Q: The target is an ABM domain-containing protein from Methanomicrobiales.

Target sequence: MPGIPDTPPRTRSPWPGRCSLEILVMPTIAPLAHIVTLTIRVRPAFIDRMRVIAHELLVSSRKEDGCIIYLTAESTETGGLFLITSVWRDQQAYETHRYSPYVRAFESQIAPEVLHGAASSKTWRNLG

Starting minibinder: MKSEAELIRDFIRFLRRQAIKYKGTPKGEAFLEIYEDSLSNPRAAEFAFAQWKANGGNDDEPPQLGL

Predicted complex (target, then binder):
């Protein structure tokens, strides 16, 4: 039986002692989750191309068993500024993704043609 | 004092050394691919060197974007 978060339900309830109340399932981040943020600046001529690449990358990344969250975004304030935020079951899951042939192929499509300068990547420890 | 071109050539040699050091592993494959791209495309070499520095200059990490 799945453990159910304490948020208000939308459809049905499976909590212990659970009446028919639907429990709103909150996303649960694994305790050892490995969190990555990537900020990239895209050359103005390549913004549309980067939108396509970012979508393809998101679709492929979300298929990996170890991928909990994969989000791609553009800044609403600065043209050509993209954010990629991803959450992995653990560091090994991220390492598997990072070295996979398909991810390396996306990196080759992006560097050096699409990016304006080096990408800024940071990793984060899950605090809950 | 080394020129930028000399630093990049040293960096390309460094990529080759790391590809050999990690041969047969996924990390080694990443180093090898970046090395080969850097040999064939001067812009790729310049970008990889800048990316490696931006990542902190870690000898044991290939200069990847972090996708």
């Amino acid at each position: 039986m799945p453990g159910i978060p304490d948020t208000p339900p939308r459809t049905r309830s499976p909590w212990p002692g659970r009446c028919s109340l639907e429990i709103l399932v909150m996303p649960t981040i694994a305790p050892l989750a490995h969190i990555v943020t990537l900020t990239i600046r895209v050359r103005p001529a390549f913004i549309d191309r980067m939108r396509v690449i970012a979508h393809e990358l998101l679709v492929s990344s979300r298929k990996e068993d170890g991928c909990i969250i994969y989000l791609t975004a553009e800044s609403t304030e600065t043209g050509g500024l993209f954010l990629i935020t991803s959450v992995w079951r653990d560091q090994q899951a991220y390492e598997t993704h990072r070295y996979s042939p398909y991810v390396r192929a996306f990196e080759s499509q992006i560097a050096p043609e699409v990016l304006h300068g080096a990408a800024s990547s940071k990793t984060w420890r899950n605090l809950g | 004092m080394k020129s930028e071109a000399e630093l990049i050539r040293d960096f390309i040699r460094f990529l080759r050394r790391q590809a050999i050091k990690y041969k047969g592993t996924p990390k080694g494959e990443a180093f090898l691919e970046i090395y080969e791209d850097s040999l064939s495309n001067p812009r790729a070499a310049e970008f990889a060197f800048a990316q490696w520095k931006a990542n902190g200059g870690n000898d044991d990490e290939p200069p990847q974007l972090g996708l």

All structures and binding effects here are computed predictions, not laboratory measurements.

Is predicted binding tighter or looser after the binder change R43A?

A: Looser. The binder's Arg43, in its third helix, sits near the target's own Arg43. Alanine removes that like-charge pairing but makes no lasting contact, and the binder's Phe47 loses the target's Leu115. Any relief from repulsion seems outweighed by the loss of side-chain bulk. The starting design remains the parent, the best design so far.

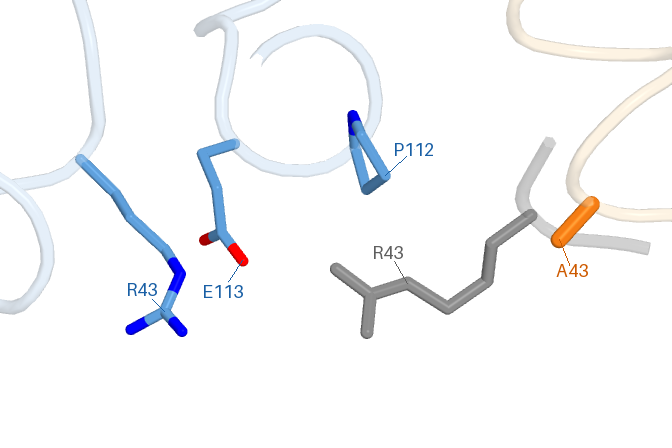
R43A near the target's Arg43, Pro112 and Glu113, with the old side chain gray, the new one orange and target residues blue. Throughout, dashed lines are the polar contacts of just the one model drawn; the discussion ignores those that don't recur across predictions.

Q: True or false: the R43N+A50P+P62L candidate is predicted to bind less tightly than the parent.

A: True, far less tightly, and it cannot be placed reliably on the target. In the parent, the binder's Ala50 grazes the target's Ala118, and Pro62, in the binder's tail, rests on the target's Tyr99. Proline at 50 could disrupt the third helix, but no single change can be blamed.

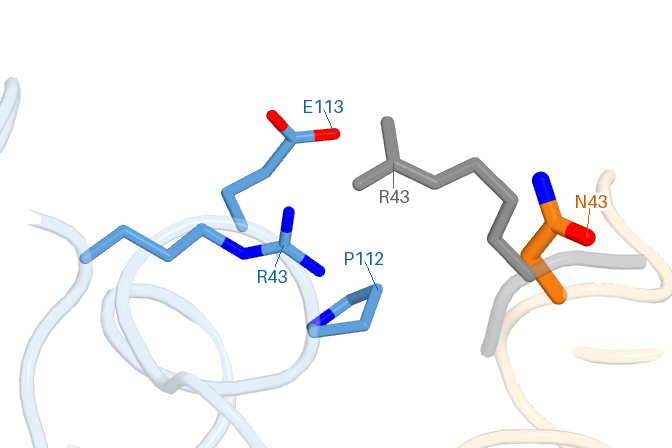
R43N, with the candidate overlaid on the parent's pose, near the target's Arg43, Pro112 and Glu113.

Q: Is R43E+E61I+L67M a predicted upgrade over the parent?

A: No, it's a large downgrade. The binder's Glu43 finds no stable partner, and Ile61 gives up the salt bridge from Glu61 to the target's Arg98. At the tail's tip, Met67 keeps the target's Leu38 and Leu57 and reaches Ile40, but loses Phe106 and Ile110. Either the lost charge pair or the altered hydrophobic fit could be costly.

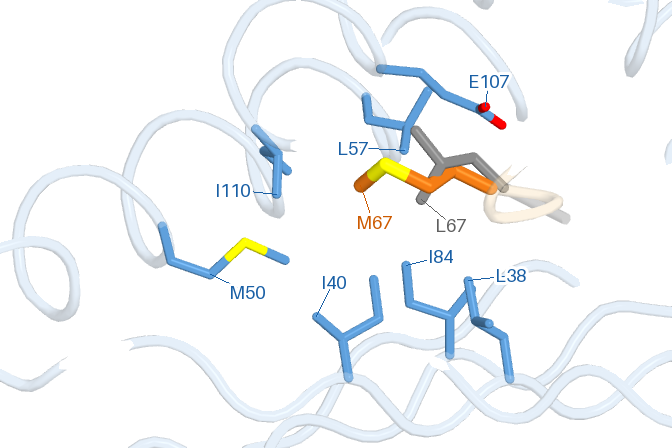
L67M among the target's Leu38, Ile40, Met50, Leu57, Ile84, Glu107 and Ile110.

Q: Rate R43I for predicted binding: helps, hurts, or neutral?

A: Neutral, so the parent stays. Isoleucine trades the like-charge pairing for nonpolar contact with the target's Pro112. Since alanine fares worse, this binder position may need a side chain large enough to reach the target, with charge being optional.

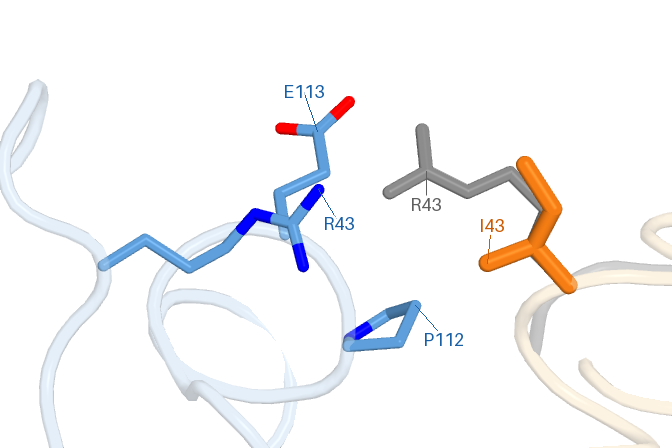
R43I beside the target's Arg43, Pro112 and Glu113.

Q: Does the model give tighter or looser binding after Q64M?

A: Tighter, and this candidate becomes the parent. Gln64, in the binder's tail, hydrogen-bonds to the side chain and backbone of the target's Arg98 and touches Tyr99 and Glu107. Methionine drops those bonds and lies against Arg98 and Tyr99. An arginine's carbon stem and a tyrosine ring offer nonpolar surface, and covering it may be worth more than hydrogen bonds that water can also supply.

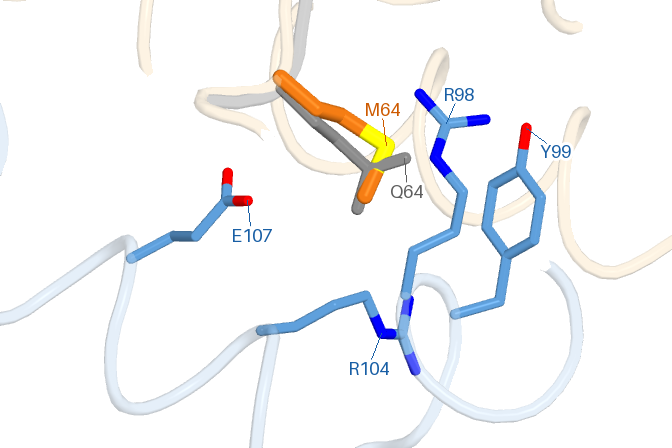
Q64M with the target's Arg98, Tyr99, Arg104 and Glu107.

Q: True or false: A44S is expected to weaken binding relative to the parent.

A: False; predicted binding is roughly equal, and the change is not kept. Alanine and serine at this spot on the binder's third helix both just brush the target's Pro112, so the added hydroxyl appears to have little to do.

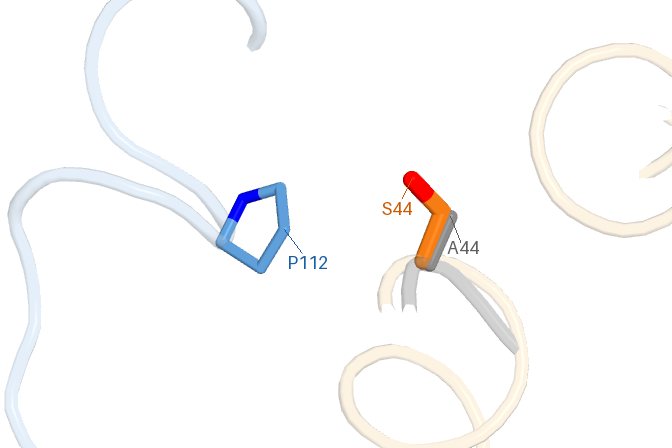
A44S next to the target's Pro112.

Q: Does K27E+L65F+L67V come out as an upgrade in the predictions?

A: No, it's a steep downgrade. In the binder's second helix, Glu27 still touches the target's Tyr99, as lysine does, but puts a negative charge near the target's Glu95. Phe65 keeps the same partners as leucine, while the shorter Val67 loses the target's Phe106 and Ile110. Repulsion and an underfilled pocket are both plausible causes.

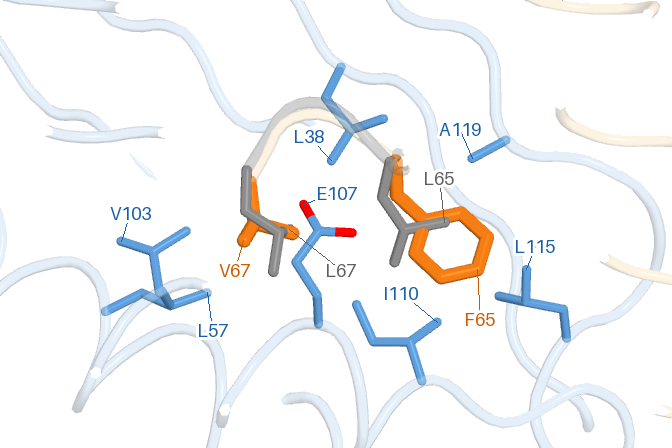
L67V and L65F among the target's Leu38, Leu57, Val103, Glu107, Ile110, Leu115 and Ala119.

Q: Does E61F help, hurt or leave modelled binding alone?

A: It hurts badly. The binder's Glu61 forms a salt bridge with the target's Arg98, whereas phenylalanine only skims Glu95, Arg98 and Tyr99. This lone change suggests that the charge pair matters, which also fits the poor showing of the candidate carrying Ile61.

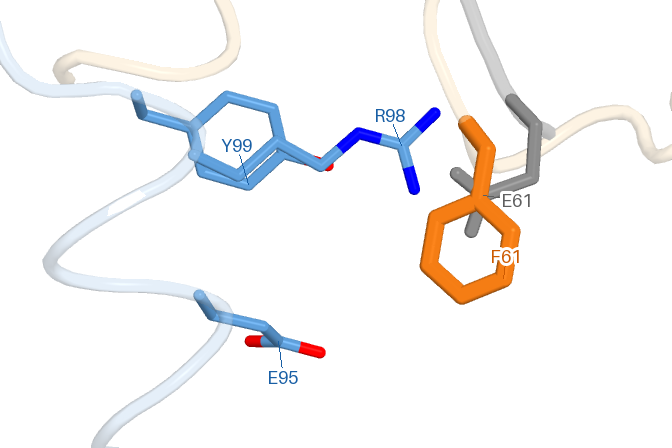
E61F near the target's Glu95, Arg98 and Tyr99.

Q: Should we expect tighter or looser binding after P26A?

A: Neither, really, and the parent stands. Alanine in the binder's second helix leans on the target's Tyr99 just as proline does, so a small nonpolar side chain seems sufficient.

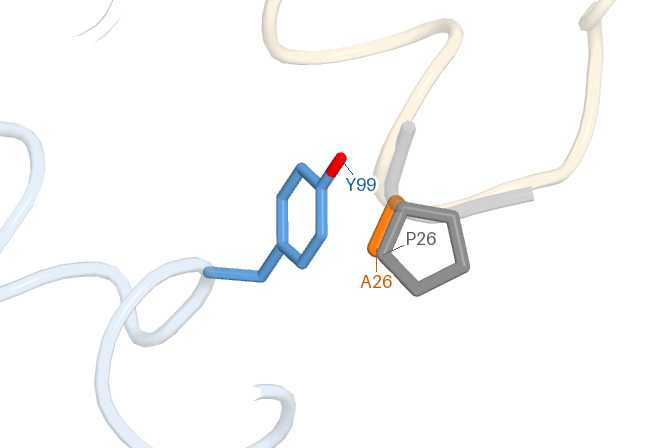
P26A against the target's Tyr99.

Q: True or false: E33D+A44S+L65M has weaker predicted binding than the parent.

A: False; it is predicted to bind far more tightly, and all three changes carry forward. The binder's Asp33 preserves the salt bridge to the target's Arg104, and Ser44 still only brushes Pro112. Met65 retains the target's Glu107, Ile110 and Ala119, exchanges Leu115 for Ala111, and adds a backbone hydrogen bond to Ser121.

Nearby, the binder's Asp37 gains a hydrogen bond to the target's Ser108, Ala50 meets Gly117, and Phe47 shifts from Pro112 and Leu115 to Val114. A44S is neutral alone, so the shorter acid or the flexible methionine may let the binder settle better, but their effects cannot be separated.

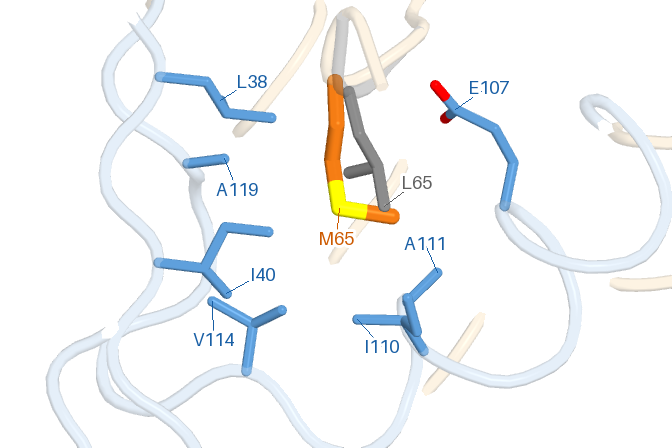
L65M among the target's Leu38, Ile40, Glu107, Ile110, Ala111, Val114 and Ala119.

Q: Is M65K a predicted upgrade over this parent?

A: No, it's a severe downgrade, with no dependable bound arrangement. The binder's Met65 sits against the target's Ile110, Ala111 and Ala119. Lysine is similarly long and flexible, but its charged tip is probably costly to bury there, even with the target's Glu107 nearby.

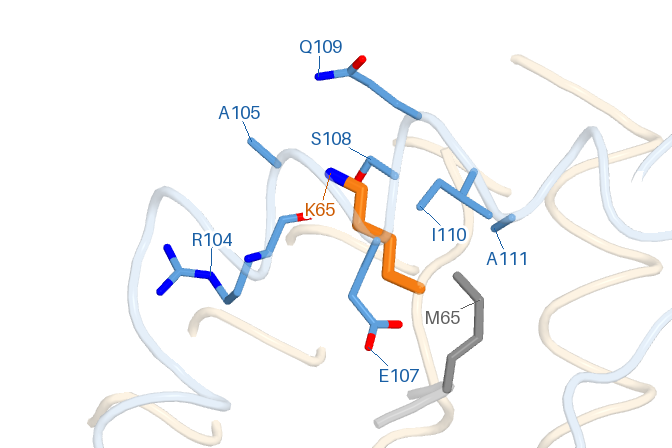
M65K, with the candidate overlaid on the parent's pose, near the target's Arg104, Glu107, Ser108, Ile110 and Ala111.

Q: How does G57K rate in the predictions: helps, hurts, or neutral?

A: It helps, and the candidate becomes the parent. Neither glycine nor lysine at this binder loop position holds a contact with the target, and the binder's Leu67 even loses the target's Leu38. The contacts do not explain the gain.

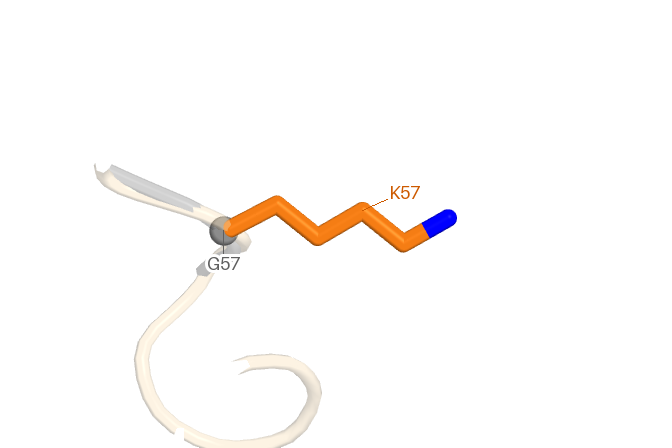
G57K, with no target residue close enough to be drawn.

Q: Is computed binding tighter or looser after F47Q?

A: Much looser. Phe47, on the binder's third helix, covers the target's Ala111, Val114 and Ala118. Glutamine keeps Ala111, touches Leu115 and hydrogen-bonds to the backbone of Gly117, while the binder's Met65 loses its contacts in this parent with the target's Leu38 and Ile40. A polar amide seems a poor substitute for a ring on this greasy patch.

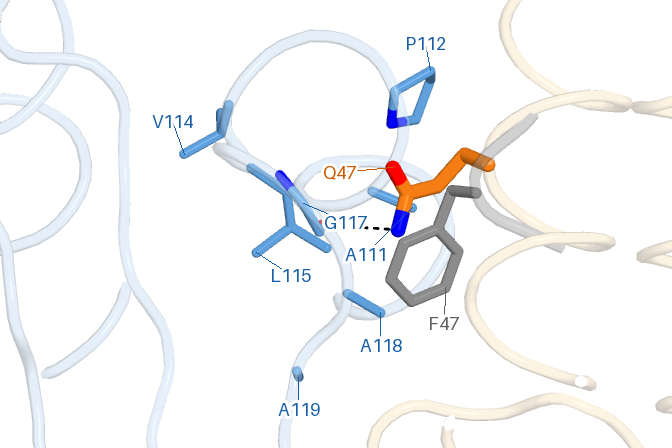
F47Q with the target's Ala111, Pro112, Val114, Leu115, Gly117, Ala118 and Ala119.

Q: True or false: the P62R candidate is modelled as binding less tightly than the parent.

A: True, by a wide margin. The binder's Pro62 rests on the target's Tyr99, while arginine hardly reaches Arg98. The binder also shifts, losing the hydrogen bonds from its Asp37 to the target's Ser108 and from its Arg43 to the Pro112 backbone. Proline may hold the tail in a useful shape, consistent with the poor result for the candidate containing Leu62.

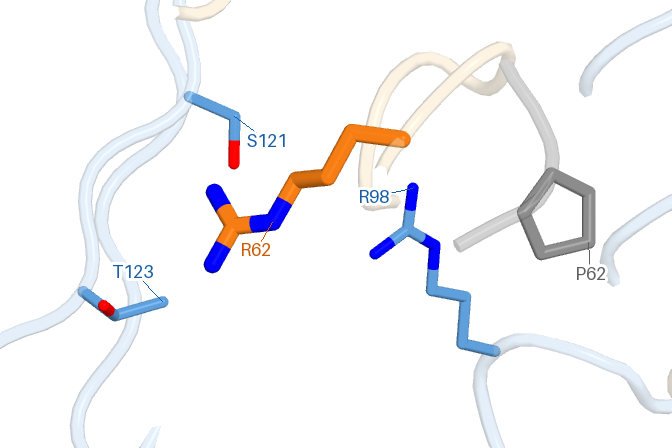
P62R, with the parent overlaid on the new pose, near the target's Arg98, Ser121 and Thr123.

Q: Do the predictions make D37N+F47Y+L67M an upgrade?

A: No, a major downgrade. The binder's Asn37 still bonds to the target's Ser108, and Tyr47 keeps phenylalanine's partners. Met67 gains the target's Leu38 but loses Phe106, and Met65 loses Ile40. These modest differences do not single out a cause, though every candidate replacing Leu67 loses Phe106 and fares badly.

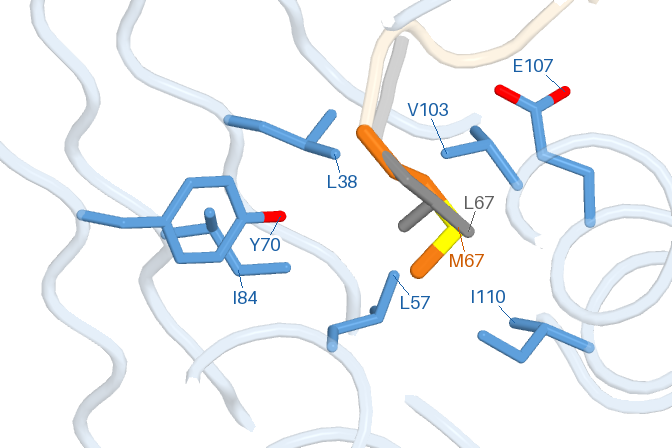
L67M among the target's Leu38, Leu57, Tyr70, Ile84, Val103, Glu107 and Ile110.

Q: Rate the expected effect of S44Y on binding: helps, hurts, or neutral?

A: It hurts. The binder's Ser44 just grazes the target's Pro112, while tyrosine presses against Ser108, Ala111 and Pro112. More contact need not mean a better fit: with alanine and serine interchangeable here, the large ring may crowd the interface.

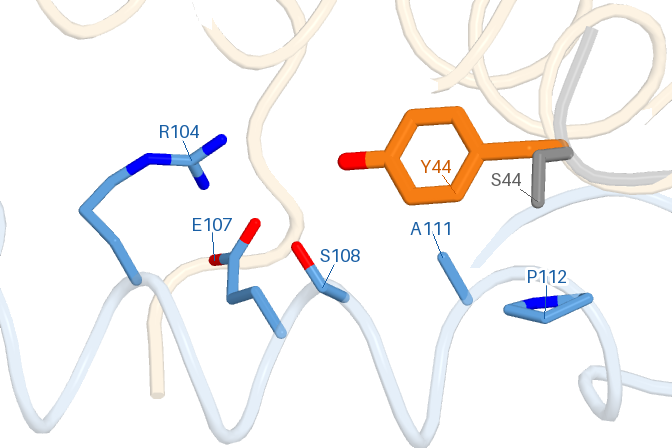
S44Y beside the target's Arg104, Glu107, Ser108, Ala111 and Pro112.

Q: Tighter or looser predicted binding after K27D?

A: Far looser, and no trustworthy pose emerges. The binder's Lys27 lays its long side chain on the target's Tyr99. Aspartate is shorter and reverses the charge. The Glu27 candidate puts an acid near the target's Glu95 and also does poorly, so repulsion is a reasonable inference.

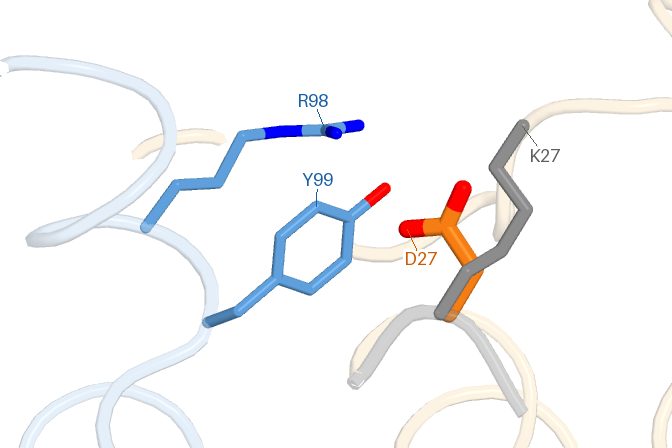
K27D, with the candidate overlaid on the parent's pose, near the target's Arg98 and Tyr99.

Q: Which design is best overall?

A: The one carrying E33D+A44S+G57K+Q64M+L65M. It is predicted to bind far better than the start, with a confidently modelled interface.

Final sequence: MKSEAELIRDFIRFLRRQAIKYKGTPKGEAFLDIYEDSLSNPRSAEFAFAQWKANGKNDDEPPMMGL

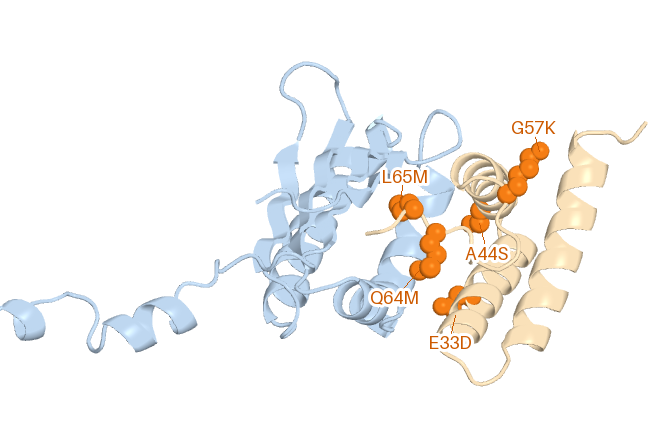
The whole final complex, with the target pale blue, the binder pale orange and side chains that differ from the start as orange spheres.

Q: What does this target want from a binder?

A: The predictions favor a tail ending in flexible or aliphatic nonpolar side chains. The binder's Leu67 fits against the target's Leu57, Phe106 and Ile110, and Met65 against Leu38, Ile40, Ile110 and Ala111. The tail's backbone hydrogen-bonds to the target's Tyr70, Tyr94, His97 and Glu107.

Around the target's Arg98 and Tyr99, they favor an acid at binder position 61, proline at 62, methionine at 64 and lysine at 27. The binder's Asp33 and Asp37 pair with the target's Arg104 and Ser108. On the third helix, they favor phenylalanine at 47, a small residue at 44 and a sizeable one at 43, where the final design's arginine reaches the target's Pro112 and Glu113. Lysine at 57 is favored without a clear contact-based reason.

They disfavor an acid at binder position 27, glutamine at 47, a bulky ring at 44, lysine at 65, and giving up Glu61 or Pro62. Keeping Leu67 also looks prudent, although its replacements appear only alongside other changes.